# Antibody mutations at the surface of a HicB-like antitoxin

The starting design is an antibody Fv modelled against a HicB-like antitoxin domain-containing protein from Pseudomonadota. Its heavy chain lies across the target's strands and reaches an acidic helix, while its light chain covers the end of that helix and nearby loops.

Target: MRFVLALHTDDGVAYGVTVPDLPGCFSAGETLDQAIENAYEAIDAHVELLMDEGESLPELRPLAIHQANPDLSGAVWVVIEVAVERYLSHRK

Starting design: VH: QITLKESGPTLVKPTQTLTLTCTFSGFSLSTGNILVSWIRQPPGKALEWLASILLPGYRLNNPSLKSRLTVTKDTSKNQVVLTMTNMDPVDTATYYCARLQQSTRDRPMRFIWGQGTLVTVSS VL: DIQMTQSPSSLSTSVGDRVTITCRASQDISIVLAWYQQKPGKAPKLLIYAASRLESGVASRFSGSGSGTDFTFTISSLQPEDVATYFCQQSYDHEWTFGQGTKLEIK

Predicted structure:
Amino acid sequence: MRFVLALHTDDGVAYGVTVPDLPGCFSAGETLDQAIENAYEAIDAHVELLMDEGESLPELRPLAIHQANPDLSGAVWVVIEVAVERYLSHRK
Amino acid sequence: QITLKESGPTLVKPTQTLTLTCTFSGFSLSTGNILVSWIRQPPGKALEWLASILLPGYRLNNPSLKSRLTVTKDTSKNQVVLTMTNMDPVDTATYYCARLQQSTRDRPMRFIWGQGTLVTVSS
Amino acid sequence: DIQMTQSPSSLSTSVGDRVTITCRASQDISIVLAWYQQKPGKAPKLLIYAASRLESGVASRFSGSGSGTDFTFTISSLQPEDVATYFCQQSYDHEWTFGQGTKLEIK
């Protein structure tokens, strides 16, 4: 699945990451690369938790919807692909 | 073992600025994928969220208190700092810091709270 | 913001009884809900996270269920040491909110 990441920074070095389509999921890193790598792990773990609890996968919304959200103002936007298919086949 | 400890003044006069420090042990703020939050509890009342920080570039403040709150992170001291201006007797509460670690395969989503510190606002 | 409505506000019952406490969220919060125990003068103690998962070291008589907007916390057989205030917390968004609490007492 493809997830939109909203990245914020004060110094252009360390980044915080929120996942708008997966509320409550977040990551951070001392570098941009580390923040994105931590986002893969955070999304993977969050989706696994949802599937283990019998929840549905989140509805993924267009990037433009998130860019219009004032709570995410000033974000650097990244789209990543996380392989979540294994959780679907093992559900139940 | 990860622990959090709140420190700061226990008595503040009305209009003064409160500064509280949350110190982490057993964990580095520079390497963690964590959200740190400040929460308060007035005597006999419900908990109220004040503010959260993921890193200096991502902070959220309770909208009802937004102009009064500043949250900063000092990774060199392994500390998160809350500053709250224009204190009033209604702000008398126990103040907690807490961290939320995002779930990983080996560690489910998990909150860790400090012991709390009572701050009394009185003339 | 997301409002958490908890009931009952207080409950008095006997040792060995089953206790049920509910929280309702003002919007869908999936399973991103925690339950806490708080004793007087102490910090909140996490019991249940992700609506239904038991925190390490917490007794198995505590359980949670629900998703979306309706959540239930249960003590299967009340023990004397369970006298406390219990409350829910959502962390679905970054502006956390808490239930008002349920004061649990023994008759």

Every structure here is computed, and every verdict on binding comes from prediction rather than measurement. Numbering is sequential along each chain; antibody residues are marked heavy or light.

Heavy Leu35, Leu54, Leu100 and Gln102 gather around target Phe26. Along the helix, heavy Arg105 forms salt bridges with target Asp44 and Glu48, and light Arg53 with target Asp52 and Glu53. Each round is compared with the reference, the best design so far.

## Round 1

What does light His94Leu do in CDR-L3?

Result: Computed binding goes up, and the mutation is kept. The histidine only grazes target Thr18, whereas leucine rests against target Gly24. A nonpolar side chain may fit better over this glycine. Heavy Gln102 also moves its hydrogen bond from the backbone of target Phe26 to that of Asn38.

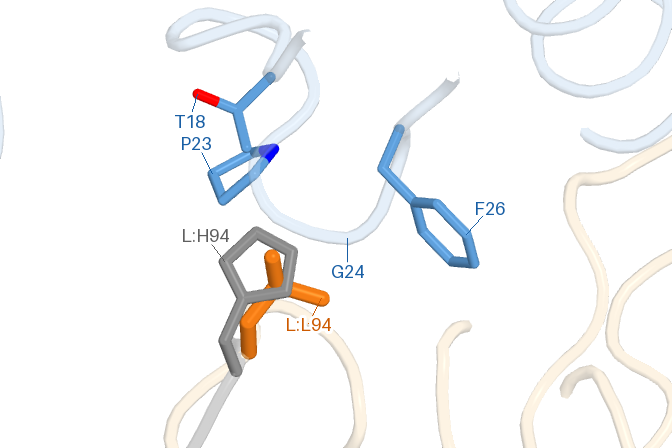
Light His94Leu, with the old side chain gray, the new one orange, and target Thr18, Pro23, Gly24 and Phe26 blue. In every panel, a dashed line is a polar contact in that particular model; the discussion ignores those that don't recur across predictions.

## Round 2

How does heavy Pro56Glu + heavy Gln102Gly fare?

Result: Predicted binding is about the same, so the reference stays. Glutamate brushes the target around Asp10, where proline has no consistent contact. Glycine gives up glutamine's hydrogen bond and its packing against target Phe26, Ser27 and Ala42. The contacts do not explain why the pair comes out even.

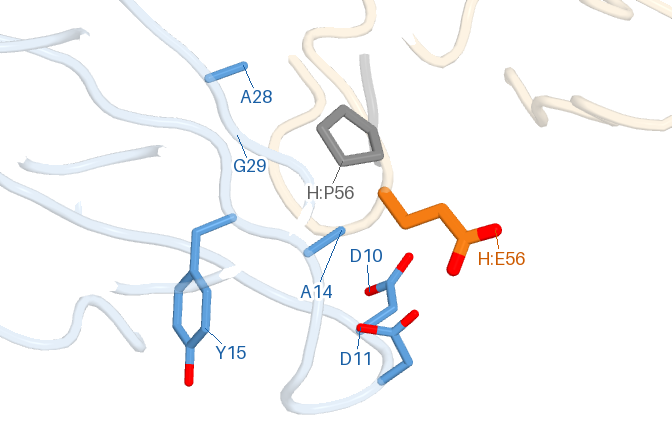
Heavy Pro56Glu with target Asp10, Ala14 and Tyr15.

## Round 3

What follows from heavy Leu54Ile in CDR-H2?

Result: A predicted gain makes this the new reference. Leucine touches target Phe26 and Ala28, isoleucine only Phe26. Meanwhile, heavy Pro56 meets target Tyr15, and heavy Gln102 returns its hydrogen bond to target Phe26. Branching nearer the backbone may help seat the loop against the strands.

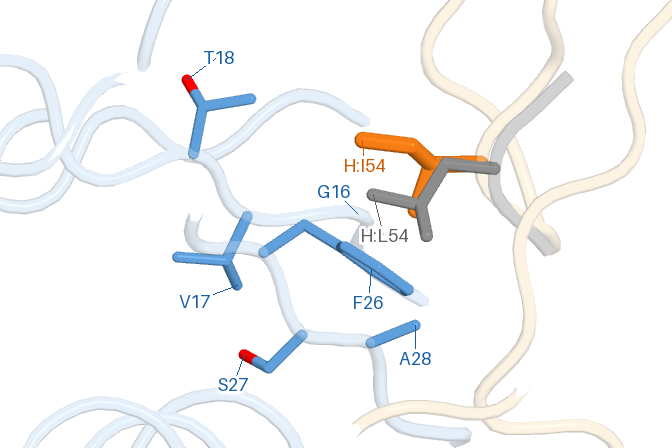
Heavy Leu54Ile with target Gly16, Phe26 and Ala28.

## Round 4

How does heavy Gly32Arg affect the complex?

Result: It is predicted to destabilize the complex and is dropped. This CDR-H1 glycine lightly touches target Ala28, and arginine finds no lasting partner. The loop may need glycine's flexibility, though the contacts offer no clear cause.

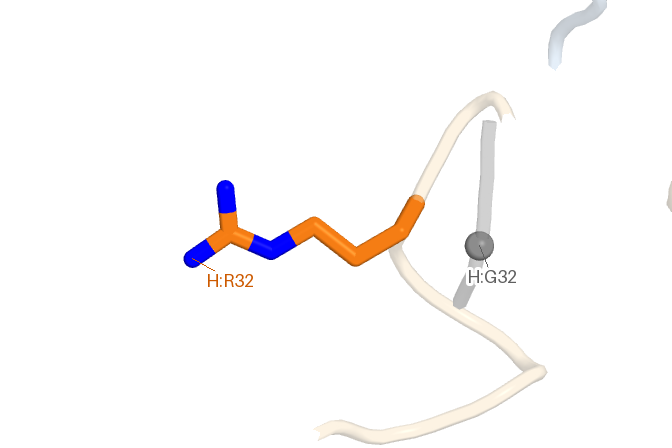
Heavy Gly32Arg, with no target residue near enough to draw.

## Round 5

What happens with heavy Leu100Tyr in CDR-H3?

Result: Computed binding goes down, and leucine stays. Both side chains lie against target Phe26, but light Asp93 loses touch with target Pro23. The larger ring may be awkward among the residues already surrounding the phenylalanine.

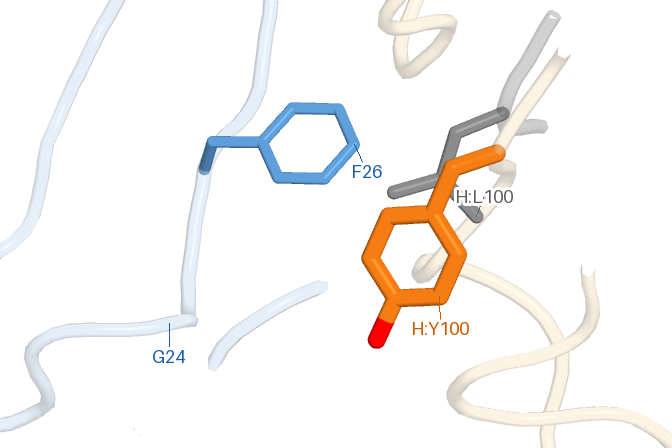
Heavy Leu100Tyr with target Gly24 and Phe26.

## Round 6

Where does heavy Gln102Met + light Asp93Ser lead?

Result: The pair gives a predicted loss and is set aside. Methionine contacts target Cys25 and Phe26 but lacks glutamine's hydrogen bond to the Phe26 backbone and its contact with Ala42. Serine loses aspartate's packing against target Pro23. Either mutation could be responsible.

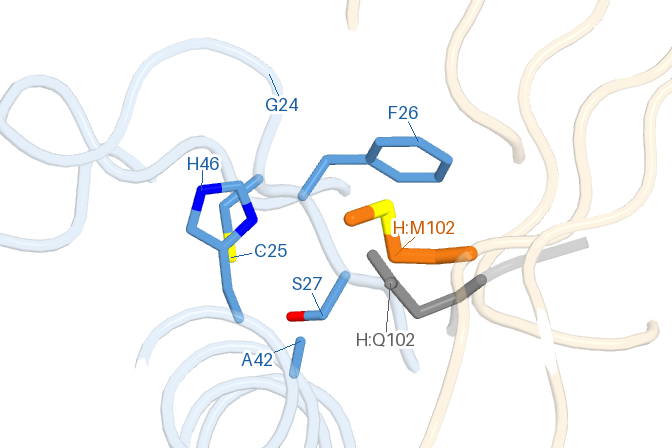
Heavy Gln102Met with target Cys25, Phe26 and Ala42.

## Round 7

How does heavy Ile54Met compare?

Result: The variant is predicted to bind worse, so isoleucine remains. Methionine keeps target Phe26 and adds Gly16, while heavy Gln102 loses its hydrogen bond to the target backbone. Since isoleucine outranks both leucine and methionine, its compact, restrained shape probably matters more than reach.

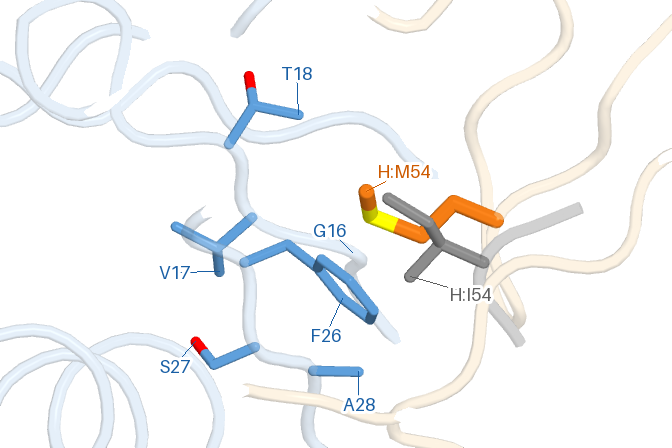
Heavy Ile54Met with target Gly16, Thr18 and Phe26.

## Round 8

What does heavy Leu55Val change?

Result: It is predicted to stabilize the complex and joins the reference. Leucine merely skims target Ala28, but valine settles against Tyr15 and Gly16. Heavy Pro56 loses its packing and heavy Arg59 its salt bridge with target Asp10, which suggests that a close fit on this strand outweighs those contacts.

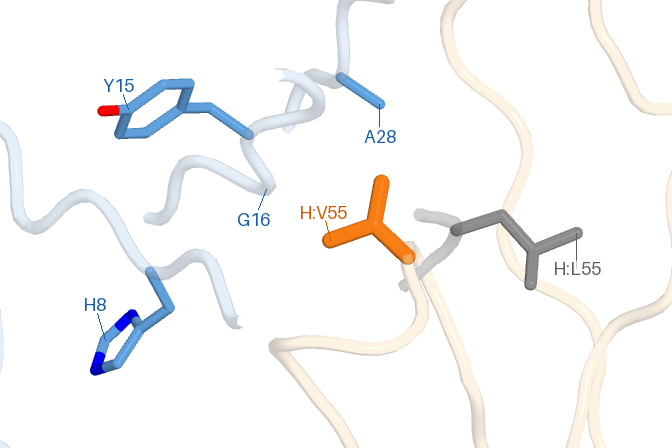
Heavy Leu55Val with target Tyr15, Gly16 and Ala28.

## Round 9

What comes of light Ser30Tyr in CDR-L1?

Result: A predicted loss leaves the reference unchanged. Serine hydrogen-bonds to target Glu55; tyrosine instead lies against Leu50, Glu55 and Pro58. The broader contact apparently does not make up for a small hydroxyl group placed beside the carboxylate.

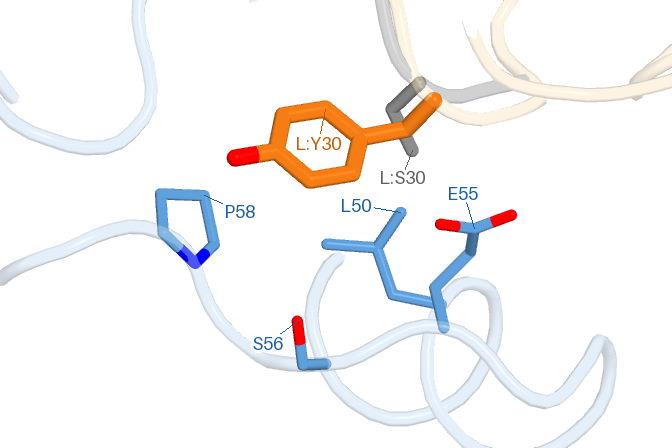
Light Ser30Tyr with target Leu50, Glu55 and Pro58.

## Round 10

How does light Arg53Trp fare in CDR-L2?

Result: Computed binding goes down sharply, and arginine stays. Tryptophan still touches target Leu49, but the salt bridge with Glu53 becomes a hydrogen bond. Other contacts disappear, including light Ala50 with target Leu49 and heavy Thr104 with target Glu41. Arginine likely suits this acidic helix because it offers both a nonpolar stem and a positive tip.

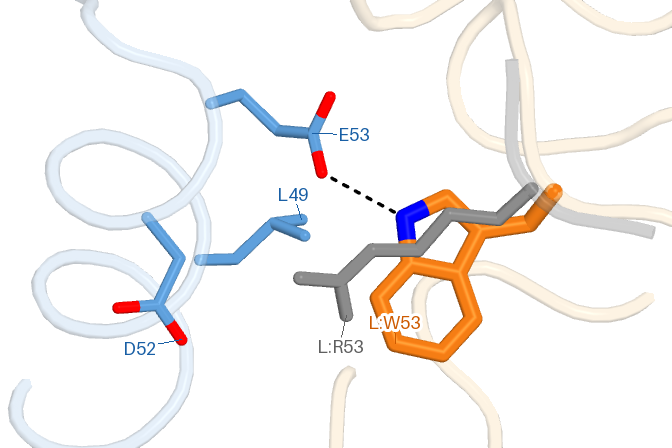
Light Arg53Trp with target Leu49, Asp52 and Glu53.

## Round 11

What is the effect of heavy Ser30Tyr?

Result: This variant is predicted to bind worse and is not kept. Either side chain only grazes target Glu30, and heavy Arg59 even regains its salt bridge with target Asp10. The contacts leave the loss unexplained.

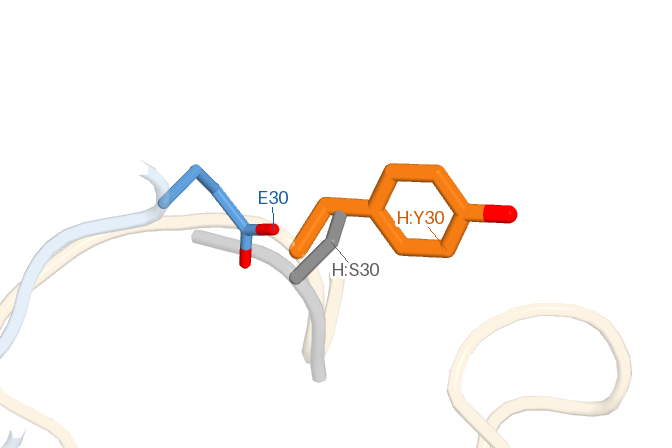
Heavy Ser30Tyr with target Glu30.

## Round 12

What happens with heavy Leu100Tyr + light Arg53Tyr?

Result: Together they are predicted to destabilize the complex, and neither is kept. Heavy Tyr100 retains the contact with target Phe26. Light Tyr53 stays against target Leu49 but trades the Glu53 salt bridge for packing and a hydrogen bond. The heavy mutation is unfavorable alone, so the light mutation's share is uncertain.

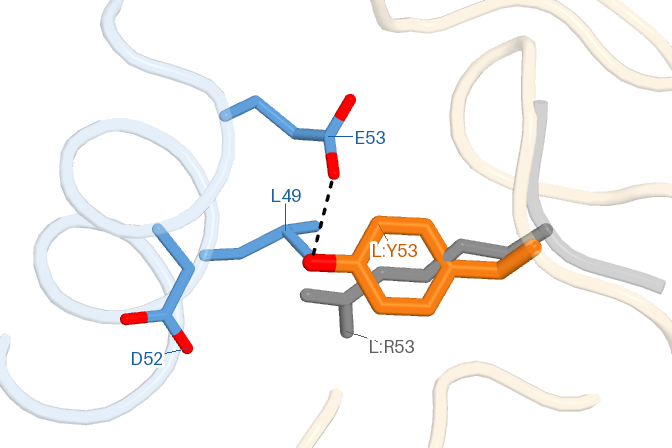
Light Arg53Tyr with target Leu49, Asp52 and Glu53.

## Round 13

How does heavy Leu35Trp + heavy Arg105Tyr compare?

Result: The predicted loss is large, and the reference holds. Tryptophan, like leucine, contacts target Phe26. Tyrosine lies against target Glu41 and Ala45, giving up arginine's salt bridges with Asp44 and Glu48 while removing a like charge near Arg86. The antibody shifts, and heavy Tyr58 leaves target Thr18. Added bulk, lost charge pairing or both may be the cause.

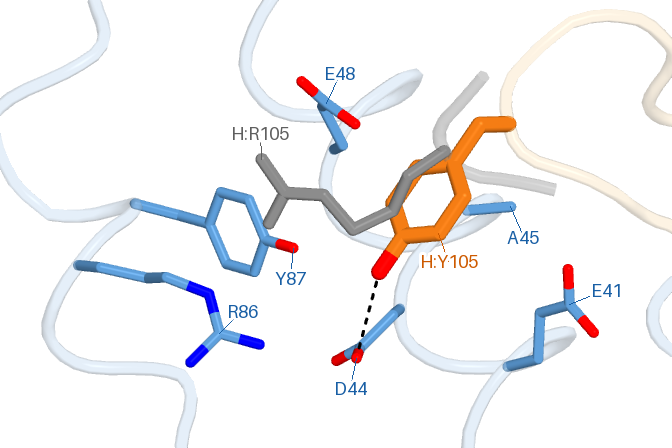
Heavy Arg105Tyr with target Glu41, Asp44, Ala45, Glu48 and Arg86.

## Round 14

What follows from heavy Val55Gln?

Result: Computed binding goes down, so valine remains. Glutamine keeps target Tyr15 and Gly16 and reaches Ala28, but heavy Asn33 loses its hydrogen bond to that alanine's backbone. As with leucine, a longer side chain seems to fit this spot less well.

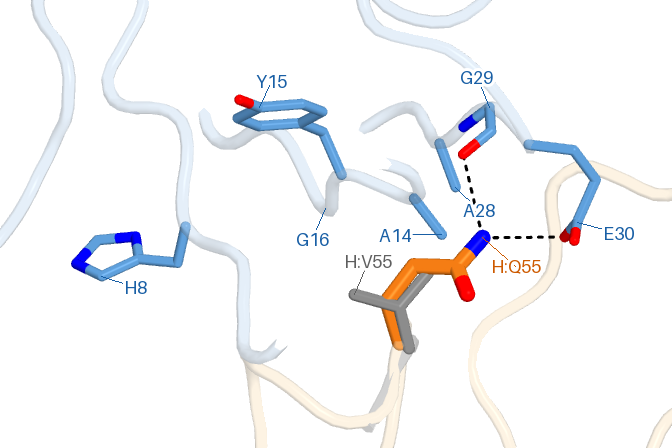
Heavy Val55Gln with target Tyr15, Gly16 and Ala28.

## Round 15

What does heavy Leu100Gln + light Val32Leu do?

Result: The pair is predicted to bind better and is carried forward. Heavy Gln100 preserves the contact with target Phe26. Light Leu32 reaches target His46, where valine has no stable contact, while heavy Asn33 loses its hold on target Ser27, Ala28 and Asn38. Filling space beside the helix may help, but neither mutation is tested alone.

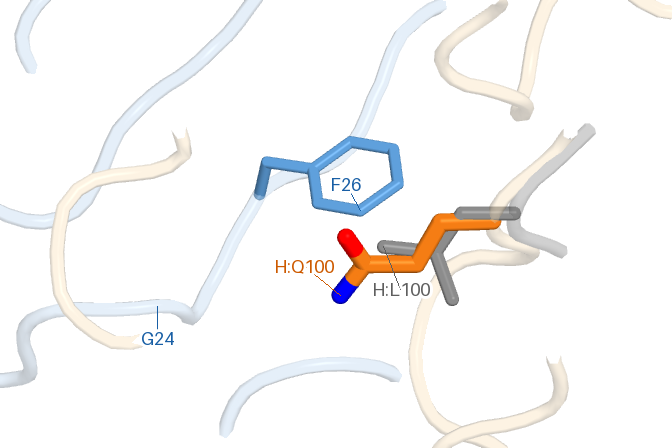
Heavy Leu100Gln with target Gly24 and Phe26.

## Which design ranks highest?

The best design combines heavy Leu54Ile + Leu55Val + Leu100Gln with light Val32Leu + His94Leu. It is predicted to bind far better than the start, and its interface is modelled with confidence.

Final design: VH: QITLKESGPTLVKPTQTLTLTCTFSGFSLSTGNILVSWIRQPPGKALEWLASIIVPGYRLNNPSLKSRLTVTKDTSKNQVVLTMTNMDPVDTATYYCARQQQSTRDRPMRFIWGQGTLVTVSS VL: DIQMTQSPSSLSTSVGDRVTITCRASQDISILLAWYQQKPGKAPKLLIYAASRLESGVASRFSGSGSGTDFTFTISSLQPEDVATYFCQQSYDLEWTFGQGTKLEIK

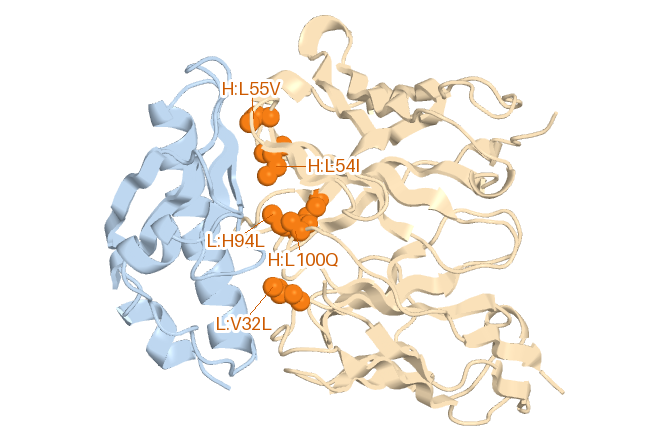
The final complex, with the target pale blue, the antibody pale orange, and side chains that differ from the start as orange spheres.

## What does this target want from a binder?

The predictions favor medium-sized side chains around target Phe26, supplied by heavy Leu35, Ile54, Gln100 and Gln102 and light Leu94. On the strands, they prefer nonpolar residues that branch near the backbone: isoleucine at heavy 54 and valine at heavy 55. Heavy Tyr58 covers target His8 and Thr18, and light Tyr92 holds the target loop at Pro23 and Gly24, though neither is varied.

Along the helix, the favored design pairs nonpolar packing with positive charge. Light Ile31 and Leu32 cover target Leu49, Leu50 and His46, while light Arg53 and heavy Arg105 pair with target Glu53 and Glu48, respectively. The evidence for arginine is more direct at light 53. Small hydrogen-bonding residues, light Ser30 and Ser67, meet target Glu55.

The predictions argue against longer side chains at heavy 54 and 55, arginine at heavy 32, and added aromatic bulk at the positions tried: every variant that introduces tyrosine or tryptophan is predicted to bind worse.